Mutating a nanobody against a DUF6455 family protein from Shimia

The target, a DUF6455 family protein from Shimia or possibly one domain of it: MKFFKKIDAHGDLVEQMSDKVGVKWRKLLSDRPELAGKYRGAVMTCTHCRSVKDCKGWLAEHESAAEAPDYCLNRALLGKLAEC

The starting nanobody, numbered sequentially rather than by an antibody scheme: EVQLQASGGGLVQAGGSLRLSCAASGSIFLRYSVAWYRQSPGKERELVAKSIALFTEYADSVKGRFTISNDAAKNTVDLQMNSLKPEDTAVYYCNAVRSFRGSPSDRDENVWGQGTQVTVSS

Predicted structure:
């Protein structure tokens, strides 16, 4: 299904971006399972992104970062989660 | 390399319930897309349920009756089967495919567990 291909691709981008800014979803969801909805929401939000090419380039150029790039629709969420 | 072990099959009367569990030897939560398939004699293996990024999809024949779930703490993928019918009789297999890998050096993995027999009697 095209929907699950899109979910798979954007789930990967969310995981990569989150890791770059210090958000570890596997540990976070293991410790706080109630955040599953926020994870699914982040993936869905990412599927609406119109800057995927820029995102992939940014991910390739950064091993870590204090915050996601300005065009990332999940920037605010990831910033809040990275604070603890 | 992850190894999968399915369990929980058995004989049950129509209308009954069973819970299948797929245990993994290594971490699969959010690292793999996971699925349950089934195969009846003389038929091809068919998708029953899958979960990618915690989103789920079900075969039309099981919607509303079956629920797939991932358990990070137990490192399992479960299939809760309710309102079972004789046509649900099959060998059920769990499957995991590496889906959330950010590293180019990661190996693609497509892993199958051993089957577990589910038999639904009238």

All structures and effects on binding were computed, not measured, and designs were compared by a model's score for the interface.

Round 1. The starting design, as the first incumbent, received A53I, F100Y and R101Y. In the binder, Ala53 of CDR2 had rested against target Tyr39, while Phe100 and Arg101 of CDR3 only grazed target Asp12. The variant was far inferior by the score. The model could not place it reliably, and no single mutation could be blamed.

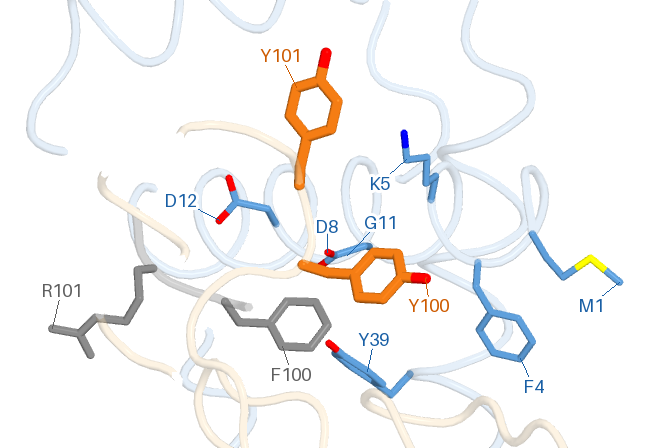
R101Y and F100Y on the earlier pose near target Asp8, Gly11 and Asp12, with old side chains gray, new ones orange and target residues blue. The close-ups each come from a single predicted structure, whose polar contacts are dashed; the discussion ignores those that don't recur across predictions.

Round 2. R101P alone replaced the arginine that grazed target Asp12. By the score, the result was much inferior. Pro101 brushed target Asp12 and Gln16, so contacts explained little. Proline may have distorted the loop or removed a charge useful near an acidic surface.

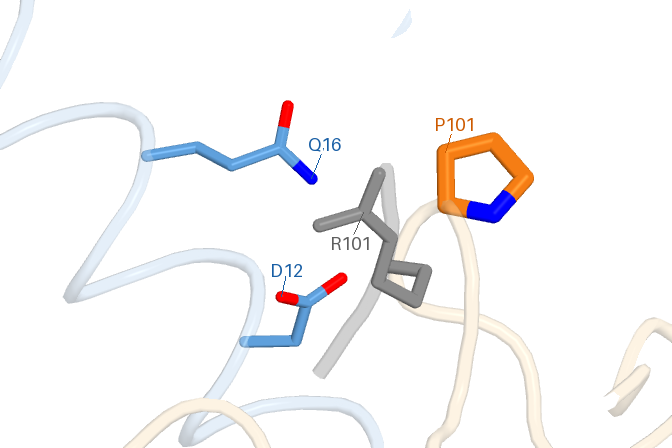
R101P with target Asp12 and Gln16.

Round 3. I52G, L54Y and E57G altered CDR2 together. Ile52 had lain against target Phe4, Ile7 and Asp8, Leu54 against Ala36, Tyr39 and Arg40, and Glu57 against Phe4. This combination proved far inferior and had no dependable pose. Lost packing, a looser loop or crowding by the tyrosine could each have contributed.

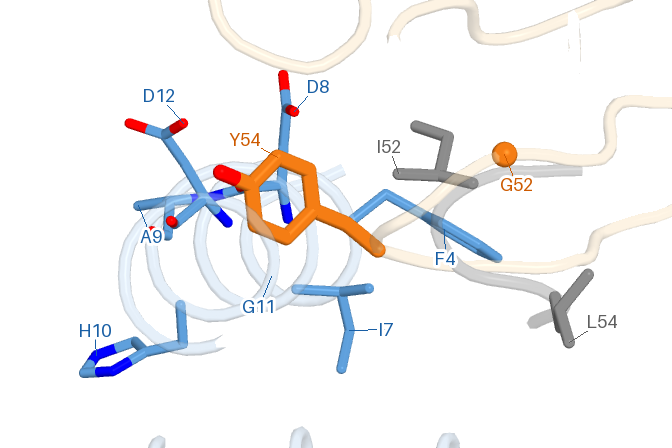
L54Y and I52G on the earlier pose, with target Phe4, Ile7 and Asp8.

Round 4. S99G removed a CDR3 side chain that made only marginal contact with target Asp8. The score marked the variant as greatly inferior, and its placement was uncertain. So faint a contact hardly accounted for this, but glycine may have made the loop too flexible.

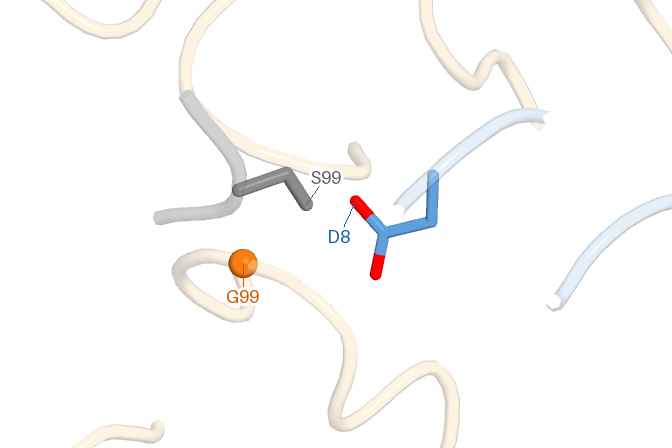
S99G beside target Asp8.

Round 5. F55S changed the CDR2 residue that nestled among target Phe3, Ile7, Arg40, Val43 and Met44. The mutant was far inferior, with no trustworthy pose. A small polar serine presumably could not fill this largely hydrophobic site.

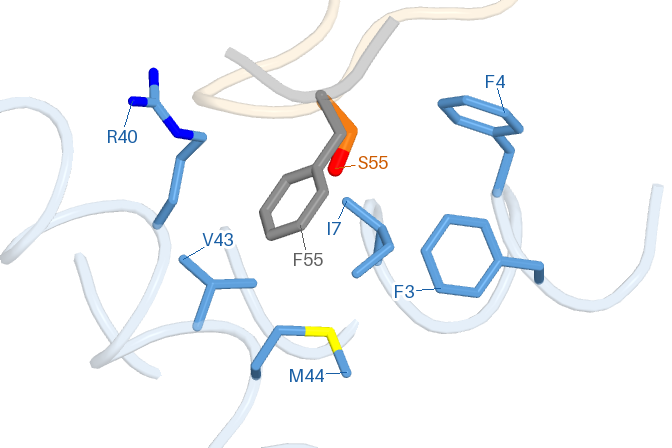
F55S on the earlier pose, among target Phe3, Ile7, Arg40, Val43 and Met44.

Round 6. L30F, L54M and G102D each altered a different loop. Leu30 of CDR1 had touched target Trp25, Arg26 and Tyr39, and Leu54 had touched Ala36, Tyr39 and Arg40, whereas Gly102 of CDR3 had no consistent partner. Together they were inferior by a wide margin. No reliable complex emerged, and their effects could not be separated.

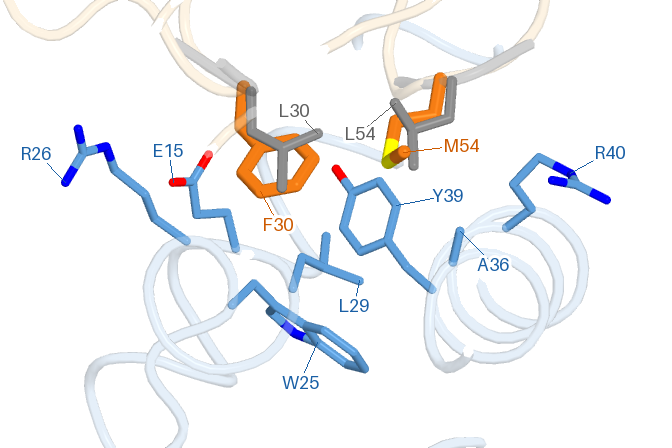
L30F and L54M near target Trp25, Arg26, Ala36, Tyr39 and Arg40.

Round 7. S99K put a long, positive side chain where serine had skimmed target Asp8. The score was essentially unchanged. Lys99 also only skimmed Asp8 and formed no salt bridge. Taken with S99G, this suggested that the position could accept different side chains but needed to keep one.

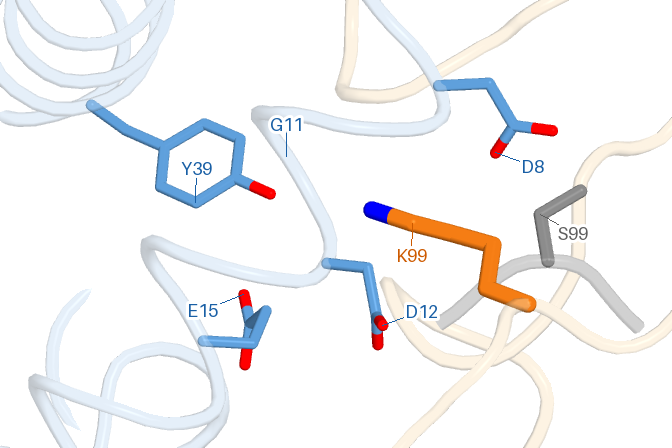
S99K near target Asp8, Asp12 and Glu15.

Round 8. R101K exchanged the arginine at the edge of target Asp12 for another basic residue. Variant and incumbent were about level, so the incumbent stayed. Lys101 kept the same faint contact. Unlike proline, it preserved both the charge and an ordinary backbone, either of which may have mattered.

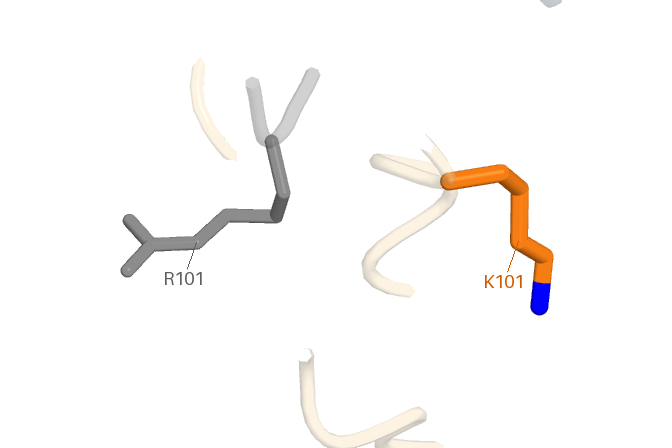
R101K, with no target residue close enough to be drawn.

Round 9. R31S replaced a CDR1 arginine that lay against target Arg26, bringing like charges together. The variant came out inferior by the score. Ser31 hydrogen-bonded to Arg26, and binder Leu30 gained contact with target Glu15, so the contacts did not explain the decline. The long side chain or its charge may have been worth more than the repulsion cost.

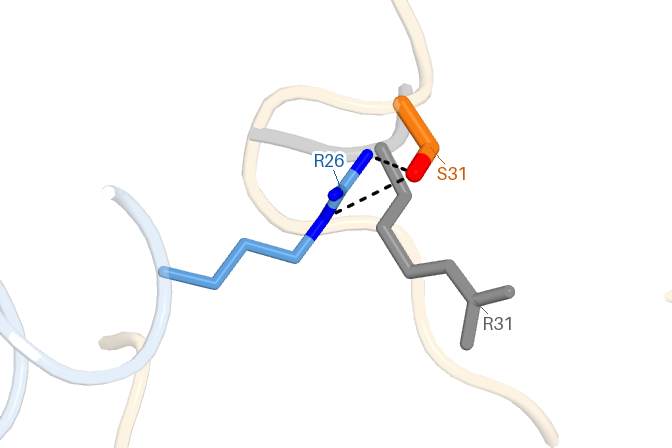
R31S beside target Arg26.

Round 10. S33N, F55L and R101D were introduced together. Ser33 of CDR1 had brushed target Asp8, Phe55 had occupied the site around Ile7, Val43 and Met44, and Arg101 had grazed Asp12. The score rated the combination far inferior, and the model found no convincing pose. A smaller side chain at 55 and a negative charge near an acidic surface were both plausible causes.

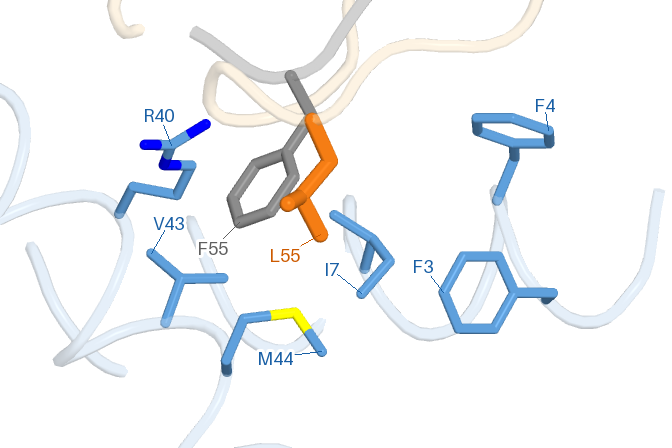
F55L among target Phe3, Ile7, Arg40, Val43 and Met44.

Round 11. F29Q substituted a polar amide for the CDR1 ring resting on target Leu29. It was much inferior to the incumbent and could not be positioned with confidence. Glutamine was probably a poor partner for the nonpolar leucine, although the ring may also have supported its own loop.

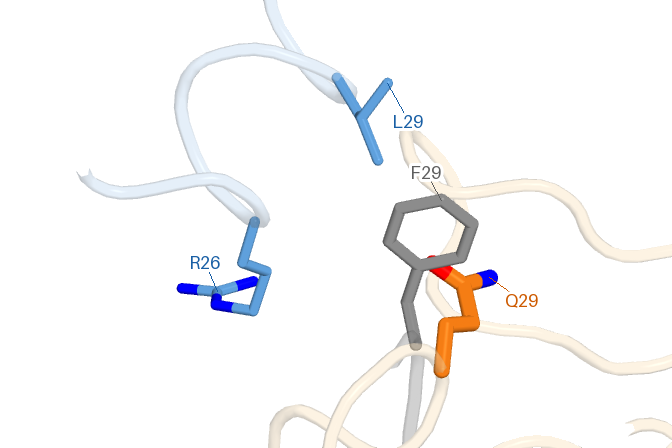
F29Q near target Arg26 and Leu29.

Round 12. S33K, I52R and E57L were applied to the incumbent, still the starting design. Ser33 had brushed target Asp8, Ile52 had contacted Phe4, Ile7 and Asp8, and Glu57 had met Phe4. This variant was superior by the score and became the incumbent. Arg52 kept the isoleucine's contacts while adding a salt bridge to Asp8 and a hydrogen bond to its backbone. Leu57 lay against Phe4, Lys33 only grazed Asp8, and binder Ala53 gained target Val43. More positive charge facing an acidic helix and a nonpolar partner for Phe4 both made chemical sense, but no mutation was tested alone.

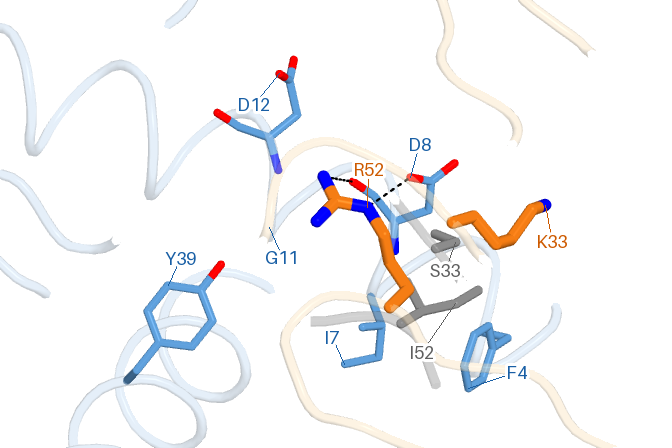
I52R and S33K with target Phe4, Ile7, Asp8 and Asp12.

Round 13. L54F enlarged the CDR2 side chain lying against target Ala36, Tyr39 and Arg40. By the score it was far inferior to the new incumbent. Phe54 kept those partners and reached target Leu29, but binder Phe29, Arg52 and Ala53 lost touch with target Arg26, Ile7 and Val43, respectively. The ring seemed to wedge its neighbors away from the surface.

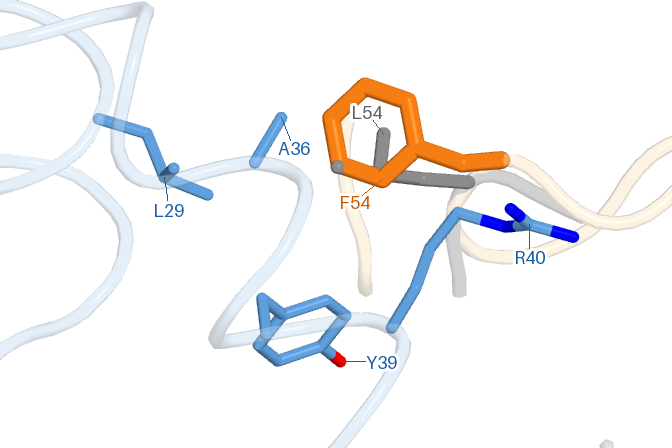
L54F with target Leu29, Ala36, Tyr39 and Arg40.

Round 14. F55L was now made alone, at the residue seated among target Phe3, Ile7, Arg40, Val43 and Met44. A greatly inferior design resulted, without a credible pose. Hydrophobicity alone was apparently not enough, and the site seemed to need the size or flat shape of the ring. This mutation might also have been sufficient to explain round 10.

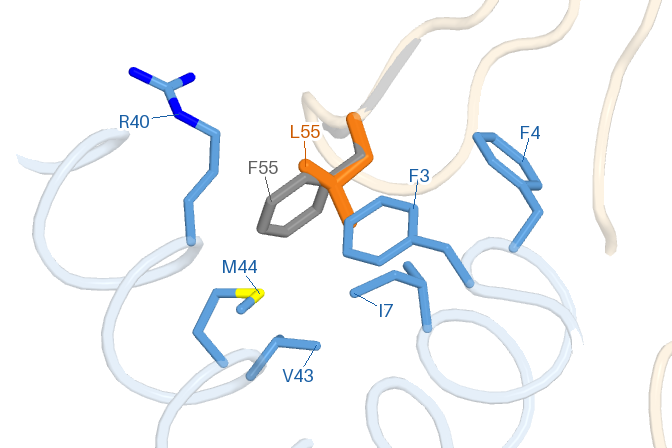
F55L on the earlier pose, with target Phe3, Ile7, Val43 and Met44.

Round 15. F55D placed a carboxylate in the same site, where the phenylalanine's partners included target Arg40. The variant was far inferior, and its pose was unresolved. Any attraction to Arg40 probably could not repay the loss of the ring and the cost of putting a charge among nonpolar side chains.

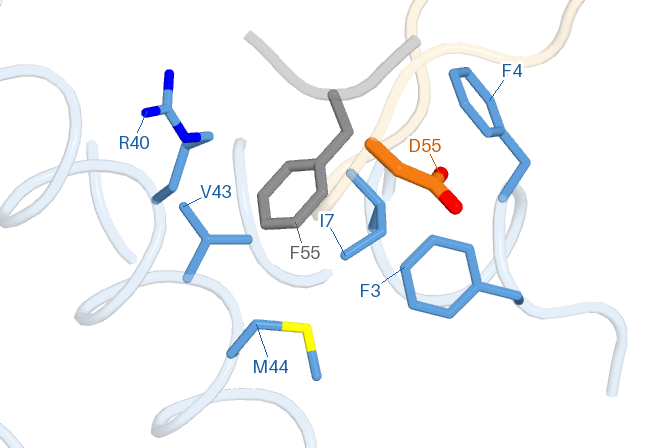
F55D on the earlier pose, with target Ile7, Arg40, Val43 and Met44.

Round 16. L54G removed the side chain that contacted target Ala36, Tyr39 and Arg40. The score judged this design superior, and it took over as the incumbent. Gly54 retained only a light touch on Arg40, while the CDR1 contacts shifted. Binder Leu30 gained target Ala36 and lost Trp25, Arg31 gained Trp25 and Leu29, and Phe29 lost Arg26 and Leu29. Considered with L54F, the result suggested that bulk at 54 hindered the fit, though glycine's backbone freedom may also have helped.

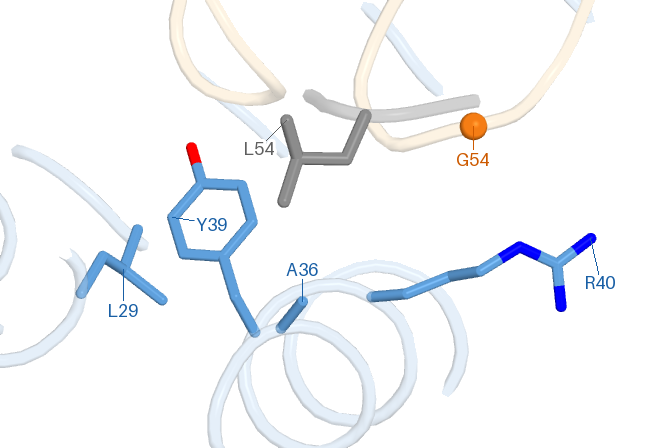
L54G with target Leu29, Ala36, Tyr39 and Arg40.

Round 17. L30Y changed the CDR1 leucine that now touched target Leu29, Ala36 and Tyr39. Superior by the score, the variant was carried forward. Tyr30 spanned target Glu15, Trp25, Arg26, Leu29 and Tyr39. Binder Phe29 regained target Leu29 and added Tyr39, while Arg31 left Trp25, Leu29 and Tyr39 for Glu15. A broad ring with a polar tip probably suited this mixed aromatic and charged surface. Phenylalanine here in round 6 had come with other mutations and without Gly54, so the comparison could not establish a role for the hydroxyl.

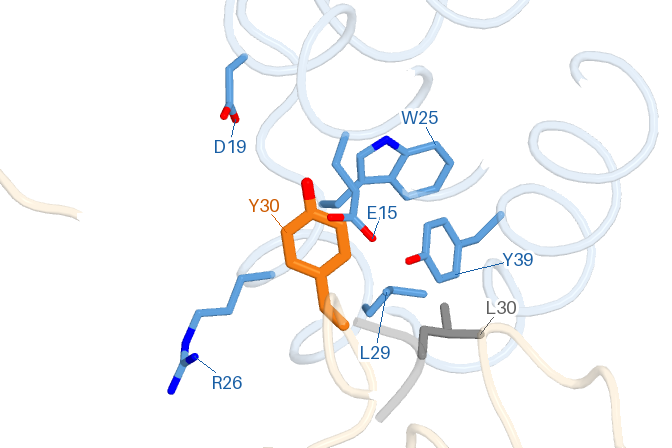
L30Y with target Glu15, Trp25, Arg26, Leu29 and Tyr39.

Round 18. R101P was tried in this incumbent, where Arg101 formed a salt bridge with target Asp19 and a hydrogen bond to the backbone of Glu15. The mutant was far inferior by the score. Pro101 touched Asp19 but could make neither polar interaction. Binder Phe29 lost target Leu29, Ala36 and Tyr39, although Tyr30 gained Ala36 and Arg31 gained Trp25 and Arg26. Since proline had also done badly in round 2, before those bonds existed, loop shape or overall charge probably mattered too.

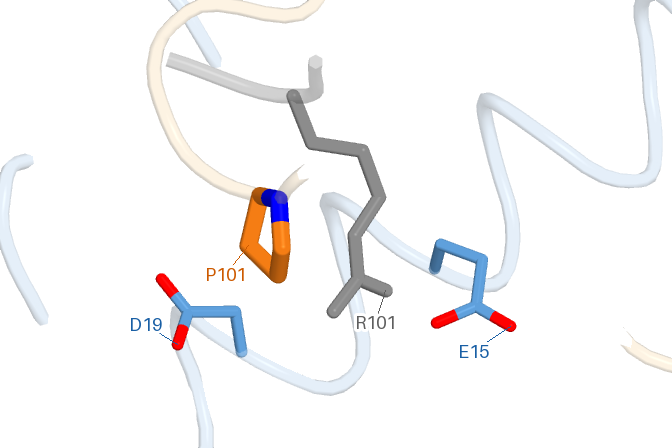
R101P with target Glu15 and Asp19.

The best design was that of round 17, which carried L30Y, S33K, I52R, L54G and E57L. It had a confidently modelled interface and was far superior to the start by the score.

Its sequence: EVQLQASGGGLVQAGGSLRLSCAASGSIFYRYKVAWYRQSPGKERELVAKSRAGFTLYADSVKGRFTISNDAAKNTVDLQMNSLKPEDTAVYYCNAVRSFRGSPSDRDENVWGQGTQVTVSS

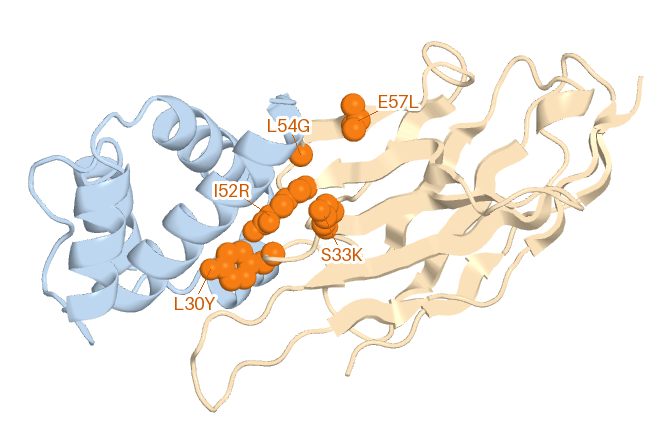
The final complex, with the target pale blue, the binder pale orange and the side chains that differ from the start as orange spheres.

Against this helical target, the predictions favored aromatic packing combined with positive charge. Binder Phe55 filled the site formed by target Phe3, Ile7, Arg40, Val43 and Met44, where serine, leucine and aspartate were all poor substitutes. In CDR1, Phe29 covered target Leu29, Ala36 and Tyr39, and Tyr30 extended the packing to Trp25 and Arg26. Binder Ala53 met target Tyr39, and Leu57 met Phe4.

The target's acidic stretch was best matched by basic side chains. In the final model, binder Arg52 formed salt bridges with target Asp8, Asp12 and Glu15, Lys33 with Asp8, and Arg101 with Asp19, although the separate worth of Arg52, Lys33 and Leu57 remained untested. The predictions favored glycine at binder position 54 and keeping arginine at 31. They disfavored a bulky ring at 54, loss of the ring at 29 or 55, glycine at 99 and proline at 101.